Biochemist: A histidine sits on a strand of our target, a VOC family protein from Paenibacillus, in a site that mixes hydrophobic and charged side chains. The binder is a nanobody, numbered sequentially along its chain.

The target sequence is: MCGRGSVLNRVVHFELLSRDPGAAASFYADVFGWKTVRGEGDYYRLITGEEGDGTRGINGAAVRPMLPSLPAQTVNTIHVKDLPAYAEKVRSRGGRTLSDVIPLAGVGRFQYCADPDGTPFGLIEYDD

The starting nanobody is: EVQLVESGGGVVQPGRSLRLSCAASGFTIKDYAQHWVRQAPGKGLEWIGYIWGGDITEYNPSLKSLVTISRDDSTNTLYLQMNSLRAEDTAIYYCAKILAPDKKTGRFYLIHYWGKGTLVTVSS

Predicted complex (target, then binder):
Amino acid sequence: MCGRGSVLNRVVHFELLSRDPGAAASFYADVFGWKTVRGEGDYYRLITGEEGDGTRGINGAAVRPMLPSLPAQTVNTIHVKDLPAYAEKVRSRGGRTLSDVIPLAGVGRFQYCADPDGTPFGLIEYDD
Amino acid sequence: EVQLVESGGGVVQPGRSLRLSCAASGFTIKDYAQHWVRQAPGKGLEWIGYIWGGDITEYNPSLKSLVTISRDDSTNTLYLQMNSLRAEDTAIYYCAKILAPDKKTGRFYLIHYWGKGTLVTVSS
Repeated sequence: MCGRGSVLNRVVHFELLSRDPGAAASFYADVFGWKTVRGEGDYYRLITGEEGDGTRGINGAAVRPMLPSLPAQTVNTIHVKDLPAYAEKVRSRGGRTLSDVIPLAGVGRFQYCADPDGTPFGLIEYDD
Repeated sequence: EVQLVESGGGVVQPGRSLRLSCAASGFTIKDYAQHWVRQAPGKGLEWIGYIWGGDITEYNPSLKSLVTISRDDSTNTLYLQMNSLRAEDTAIYYCAKILAPDKKTGRFYLIHYWGKGTLVTVSS
């Protein structure tokens, strides 16, 4: 989509699900020079670029899987305008919703989904 | 170290009530939105509700009449009261700290921190 609204339907975040998020963060910092910021617990923000530095990309996190059975993998989050409509579109095209809509107080709402092969991703809709 | 530890699960008869606890350490729970989420066998994650900003609660509409979320700031503990339990309420129950990014900057940082869960089994 070119022009106005170019931030919609794009990946805006990635989560590296890791059994050792600190080690993952250190690896990417060492190899690629990403800035890593430890949040609460074993959550690490992965800053691949700074605002205004002339580069493109997205930032992410290294985090433990929310369920112990989930493999090491990347979960991308896609920014959408109408989350219920996109969740229905996901289901109608052979995907699944993996969670209810989760309200994010003061920000918007979020939902985990999977594509037809079972690959997880997130949907985020911001409040105005 | 940030920890969320759920407790109070177990086997309970249909029609009974149950109160789950979530002890938080490494942060002050009243400063953040705290959620309850559950996962029944073979199902996706079901959002139960959250408590935020002292007294603001929001609940999944399908569960609103059956659950109450509360918090004790002096013990840094989150609670889930469940009433009139049914077999379909059998699930692993998680408390979670879920933060969203500051949309003012245009950058997205979604922070999830979940407990390990406590199993509730509703059976005769």

Structural biologist: All the structures and binding effects here are computed predictions, not laboratory measurements.

Biochemist: What does R107->L in the binder's CDR3 do?

Structural biologist: Predicted affinity is essentially unchanged. Arginine rests against target E51, whereas leucine only grazes target V12, and binder L110 loses a backbone hydrogen bond to target H13. The arginine seems dispensable, but the start remains the parent sequence, our running best.

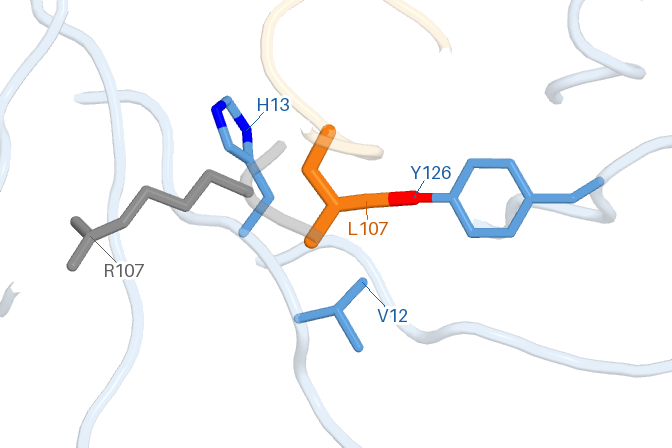
R107->L, with the old side chain gray, the new one orange, and target V12, H13 and Y126 blue. In every panel, a dashed line is a polar contact in that particular model; the text counts only contacts that most of the models share.

Biochemist: How about Y50->N/E58->I in CDR2?

Structural biologist: This mutant is expected to be a much weaker binder. Y50 lies against target P103 and A105, while E58 hardly reaches P103. The mutant cannot be placed reliably, so losing the aromatic packing is only a plausible cause.

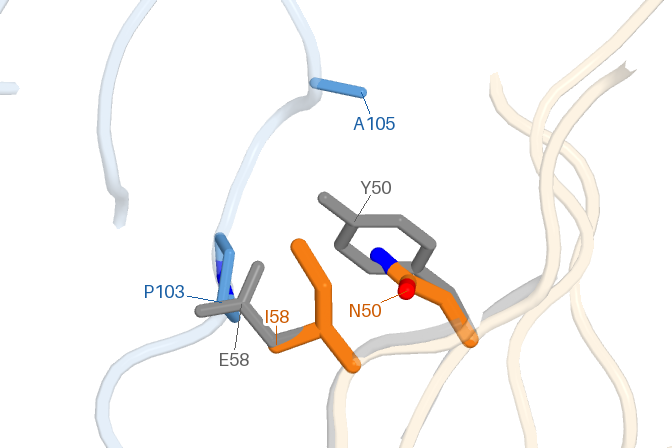
Y50->N/E58->I, overlaid on the parent pose beside target P103 and A105.

Biochemist: And P101->L/L110->I in CDR3?

Structural biologist: Predicted affinity decreases. P101 only brushes target V107, but L110 touches target F110 and makes backbone hydrogen bonds to target H13 and Y43. Branching nearer the backbone might disturb these, though the mutant's pose is uncertain and neither change is isolated.

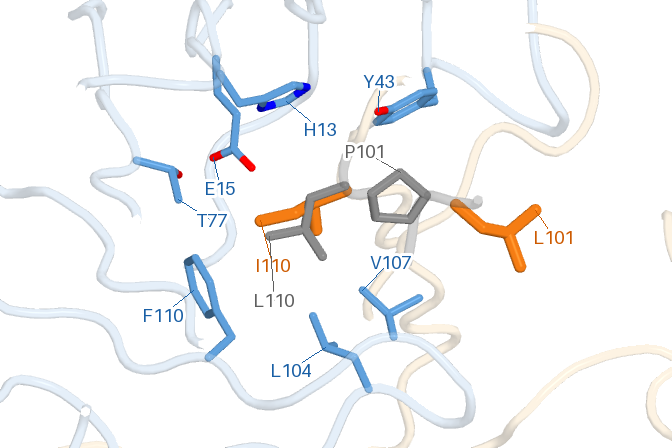
P101->L/L110->I with target H13, Y43, V107 and F110.

Biochemist: What happens with F108->I in the same loop?

Structural biologist: It is disfavored by the calculation. F108 nestles among target V12, H13, T77, I124 and Y126. No dependable pose emerges for isoleucine, which presumably fills this largely hydrophobic pocket less well than a broad ring.

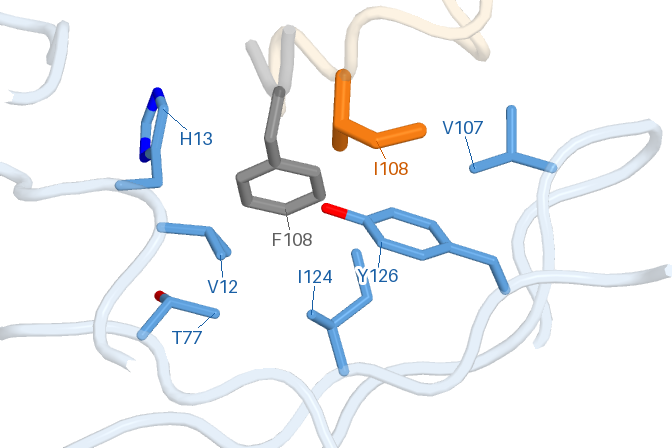
F108->I among target V12, H13, T77, I124 and Y126.

Biochemist: Does H112->Y, further along CDR3, matter?

Structural biologist: Predicted affinity stays about level. A hydrogen bond to target Y112 gives way to packing against target F110 and Y112. Binder L45 gains contact with target M66, while binder L110 loses its bond to target H13. These may cancel out, and histidine stays.

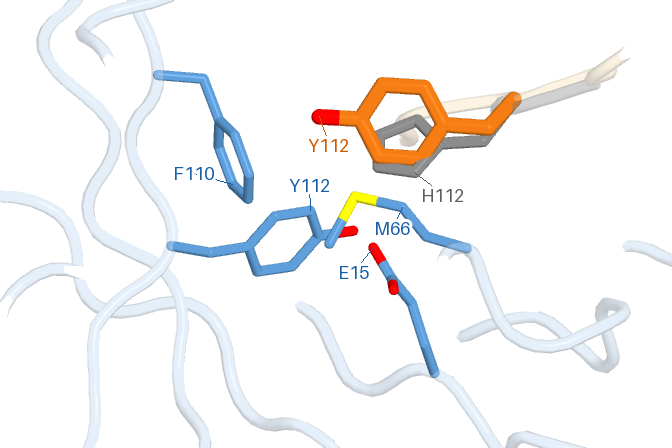
H112->Y near target E15, M66, F110 and Y112.

Biochemist: What about Y50->A/H112->K, spanning CDR2 and CDR3?

Structural biologist: The pair is expected to reduce affinity sharply. It removes the ring lying on target P103 and A105 and the histidine bonded to target Y112. Without a trustworthy pose, either loss could be responsible.

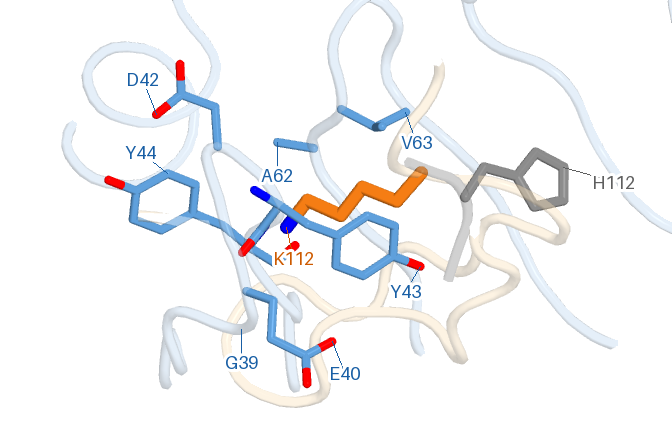
H112->K from the double mutant, overlaid on the parent pose with target E40, D42, Y43 and V63.

Biochemist: And reversing a CDR3 charge with R107->E?

Structural biologist: Predicted affinity increases. Arginine's contact with target E51 is exchanged for a salt bridge to target R45. That apparently outweighs the like charge of E51 nearby and the loss of binder L110's bond to target H13. Since leucine makes no difference here, adding the acid probably matters more than removing the base. This becomes the parent sequence.

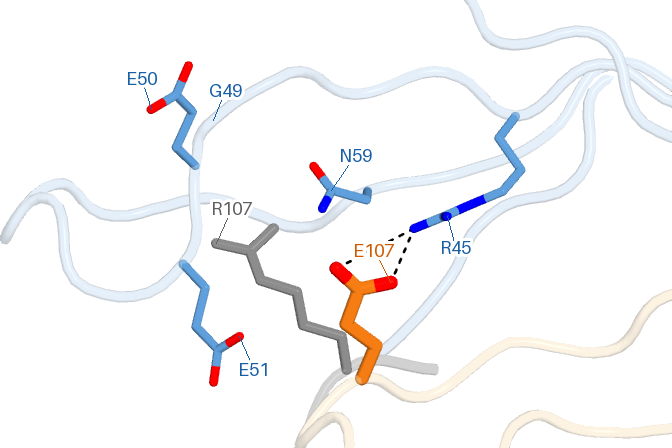
R107->E with target R45, E51 and N59.

Biochemist: How does I111->H in CDR3 fare?

Structural biologist: It is expected to be a weaker binder. Both side chains touch target Y43. Binder Y109 gains contact with Y43 too, while binder Q39 loses target L67. The contacts explain little, though a polar ring may suit this spot poorly.

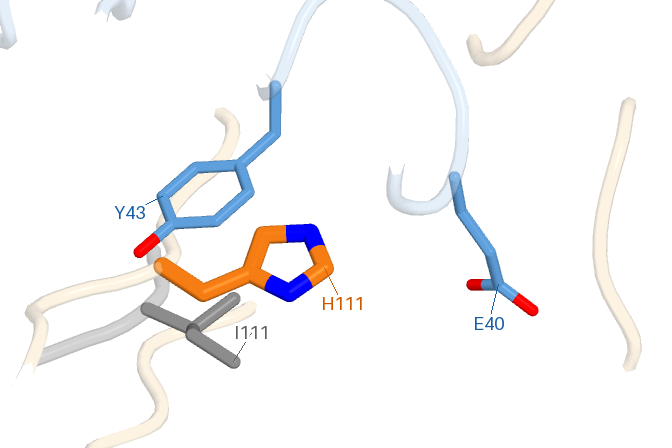
I111->H beside target E40 and Y43.

Biochemist: And D55->G/I111->M, in CDR2 and CDR3?

Structural biologist: The calculation favors this mutant, and both changes carry forward. Position 55 has no persistent target contact either way, and methionine meets target Y43 as isoleucine does. Its flexible, nonpolar chain may fit better, but neither change can be credited alone.

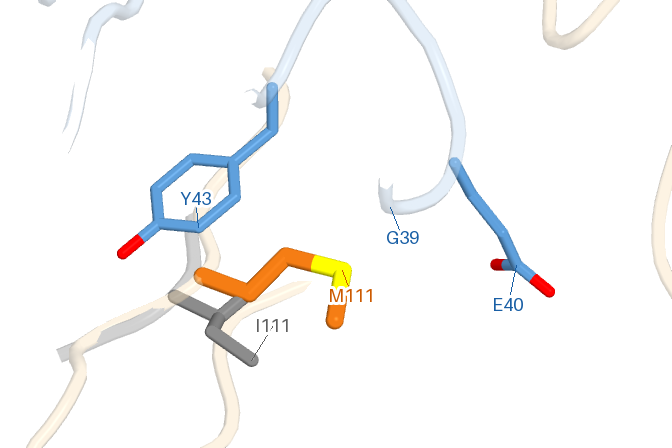
I111->M beside target G39, E40 and Y43.

Biochemist: What of Y32->D/W52->R/P101->I, one change in each CDR?

Structural biologist: Together they are expected to enhance affinity, and all enter the parent sequence. The local contacts don't show why. D32 replaces a hydrogen bond to target E40 with a like-charge approach, and R52 loosens the contact with target A105. I101 skims target V107 and lacks proline's backbone bond to target R4. Elsewhere, binder A100 and T105 gain contacts with target L104 and E51 respectively, which may compensate.

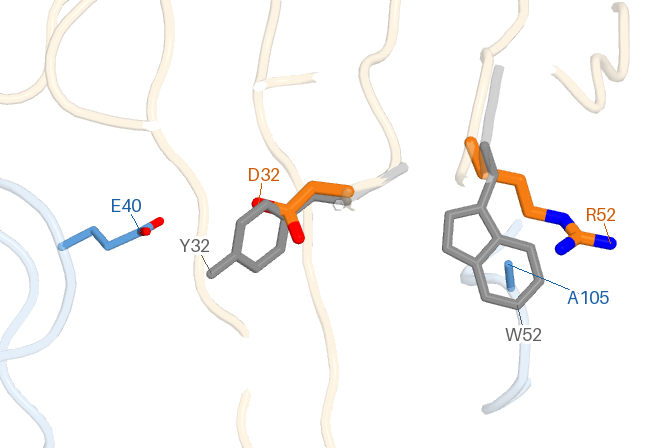
Y32->D/W52->R from the triple mutant, with target E40 and A105.

Biochemist: What if CDR1 reverts through D32->Y?

Structural biologist: That mutant is expected to be a stronger binder, and it becomes the parent sequence. Tyrosine lies against target E40 and hydrogen-bonds to it, probably relieving repulsion between the acids. Binder F27 also reaches E40, and binder K97 trades its E40 salt bridge for hydrogen bonds to that residue's backbone and target Y43. The preceding gain therefore seems to come despite the aspartate.

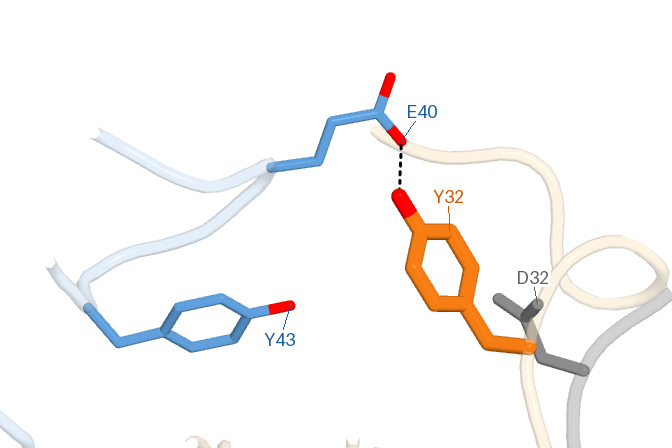
D32->Y with target E40 and Y43.

Biochemist: Does I101->L in CDR3 make a difference?

Structural biologist: The calculation has no real preference, so isoleucine stays. Both isomers only graze target R45 and V107, suggesting a peripheral position, although binder M111 loses contact with target V63.

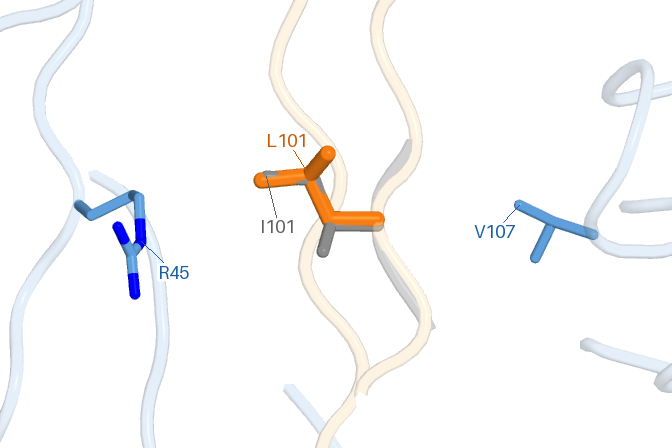
I101->L near target R45 and V107.

Biochemist: What does H112->Y do in this parent sequence?

Structural biologist: Now predicted affinity decreases steeply. Here histidine hydrogen-bonds to target E15 and Y112 and touches target V63 and M66. Tyrosine keeps all but the Y112 bond, while binder F27 loses its contact and Y32 its hydrogen bond with target E40. The larger ring, tolerated earlier, may shift an interface that now fits more closely.

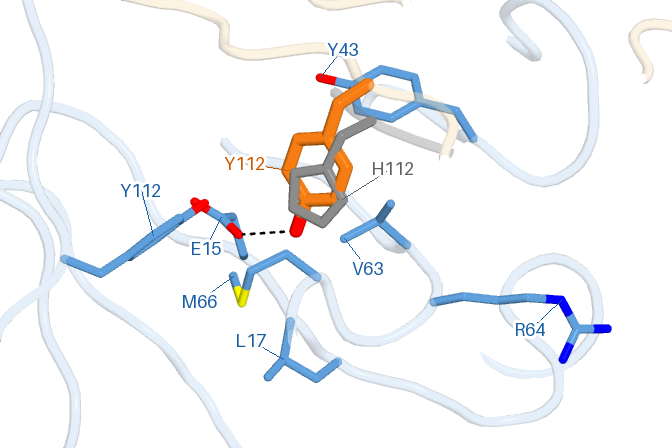
H112->Y among target E15, V63, M66 and Y112.

Biochemist: And Y50->N/Y109->W, in CDR2 and CDR3?

Structural biologist: It is strongly disfavored by the calculation. N50 loses target A105 and scarcely reaches P103. W109 keeps target H13 and R45 but loses both the packing and the hydrogen bond with target N59. Every mutant lacking Y50 fares badly, which implicates that ring, though it is never changed alone.

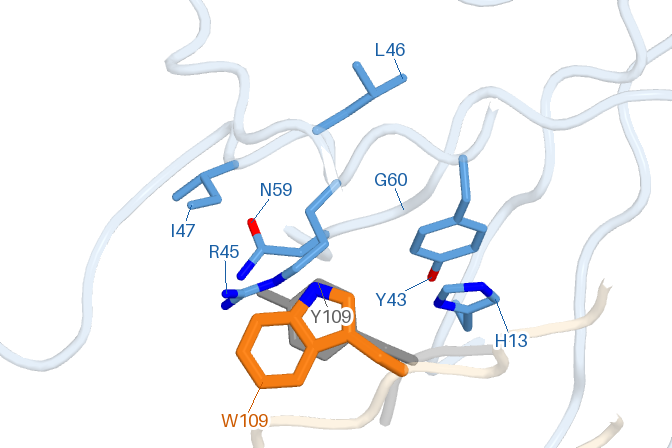
Y109->W from the double mutant, with target H13, R45 and N59.

Biochemist: How about T105->Y in CDR3?

Structural biologist: This change is expected to reduce affinity. Threonine sits against target E51, which tyrosine hardly touches. Binder F27 loses target E40, and binder K97 swaps its hydrogen bonds for the E40 salt bridge. The extra bulk may alter how the nanobody sits.

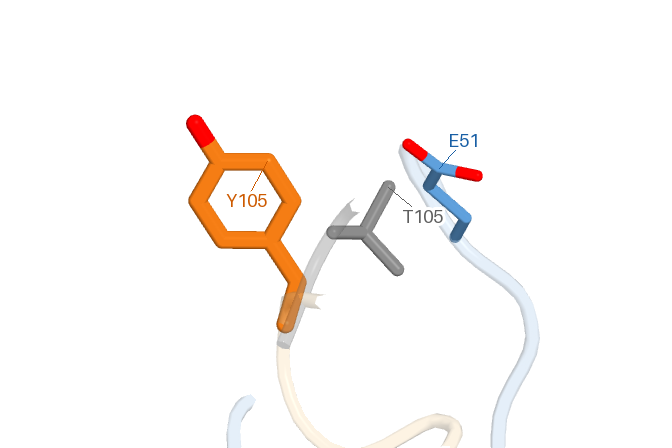
T105->Y beside target E51.

Biochemist: And D102->E/Y109->F, both in CDR3?

Structural biologist: Predicted affinity holds roughly steady, so neither is kept. E102 retains target V107 and adds Y126. F109 loses the hydrogen bond to target N59 but still touches H13, R45 and N59, and adds G60. The hydroxyl looks dispensable, unless the new contacts offset its loss.

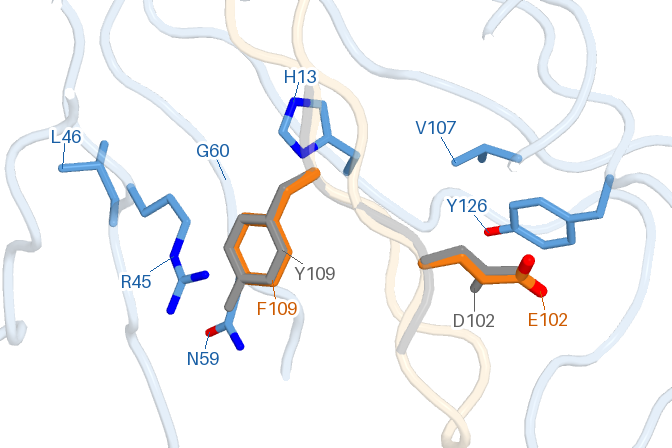
D102->E/Y109->F with target H13, R45, N59, G60, V107 and Y126.

Biochemist: Which design ranks highest overall?

Structural biologist: The one carrying W52->R/D55->G/P101->I/R107->E/I111->M. It is expected to be a much stronger binder than the start, and its interface is modelled with confidence.

Its sequence is: EVQLVESGGGVVQPGRSLRLSCAASGFTIKDYAQHWVRQAPGKGLEWIGYIRGGGITEYNPSLKSLVTISRDDSTNTLYLQMNSLRAEDTAIYYCAKILAIDKKTGEFYLMHYWGKGTLVTVSS

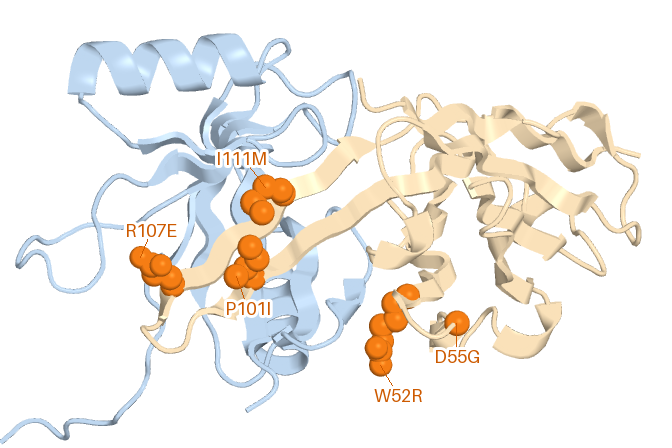
The final complex, with the target pale blue, the binder pale orange and side chains that differ from the start as orange spheres.

Biochemist: So what does this target want from a binder?

Structural biologist: The predictions favor a CDR3 that lays hydrophobic side chains across the target's strands. Aromatic F108 fills the pocket around target V12, I124 and Y126, and joins L110 in making backbone hydrogen bonds to target H13. Position 109 suits tyrosine or possibly phenylalanine, and 111 a nonpolar chain against target Y43.

Around that core, they favor glutamate at binder 107 near target R45 and N59, though the final model shows it hydrogen-bonded to N59 without the salt bridge. They also favor binder H112 bonded to target E15 and Y112, binder Y32 on target E40, and probably binder Y50 on target P103 and A105. Framework L45, W47 and N60 hold the target stretch around D100, but no mutant tests them.

On the binder, the predictions argue against an acid at 32, isoleucine at 108, histidine at 111, tyrosine at 105 and probably small residues at 50. Tyrosine at 112 is also best avoided once the histidine there has both its partners.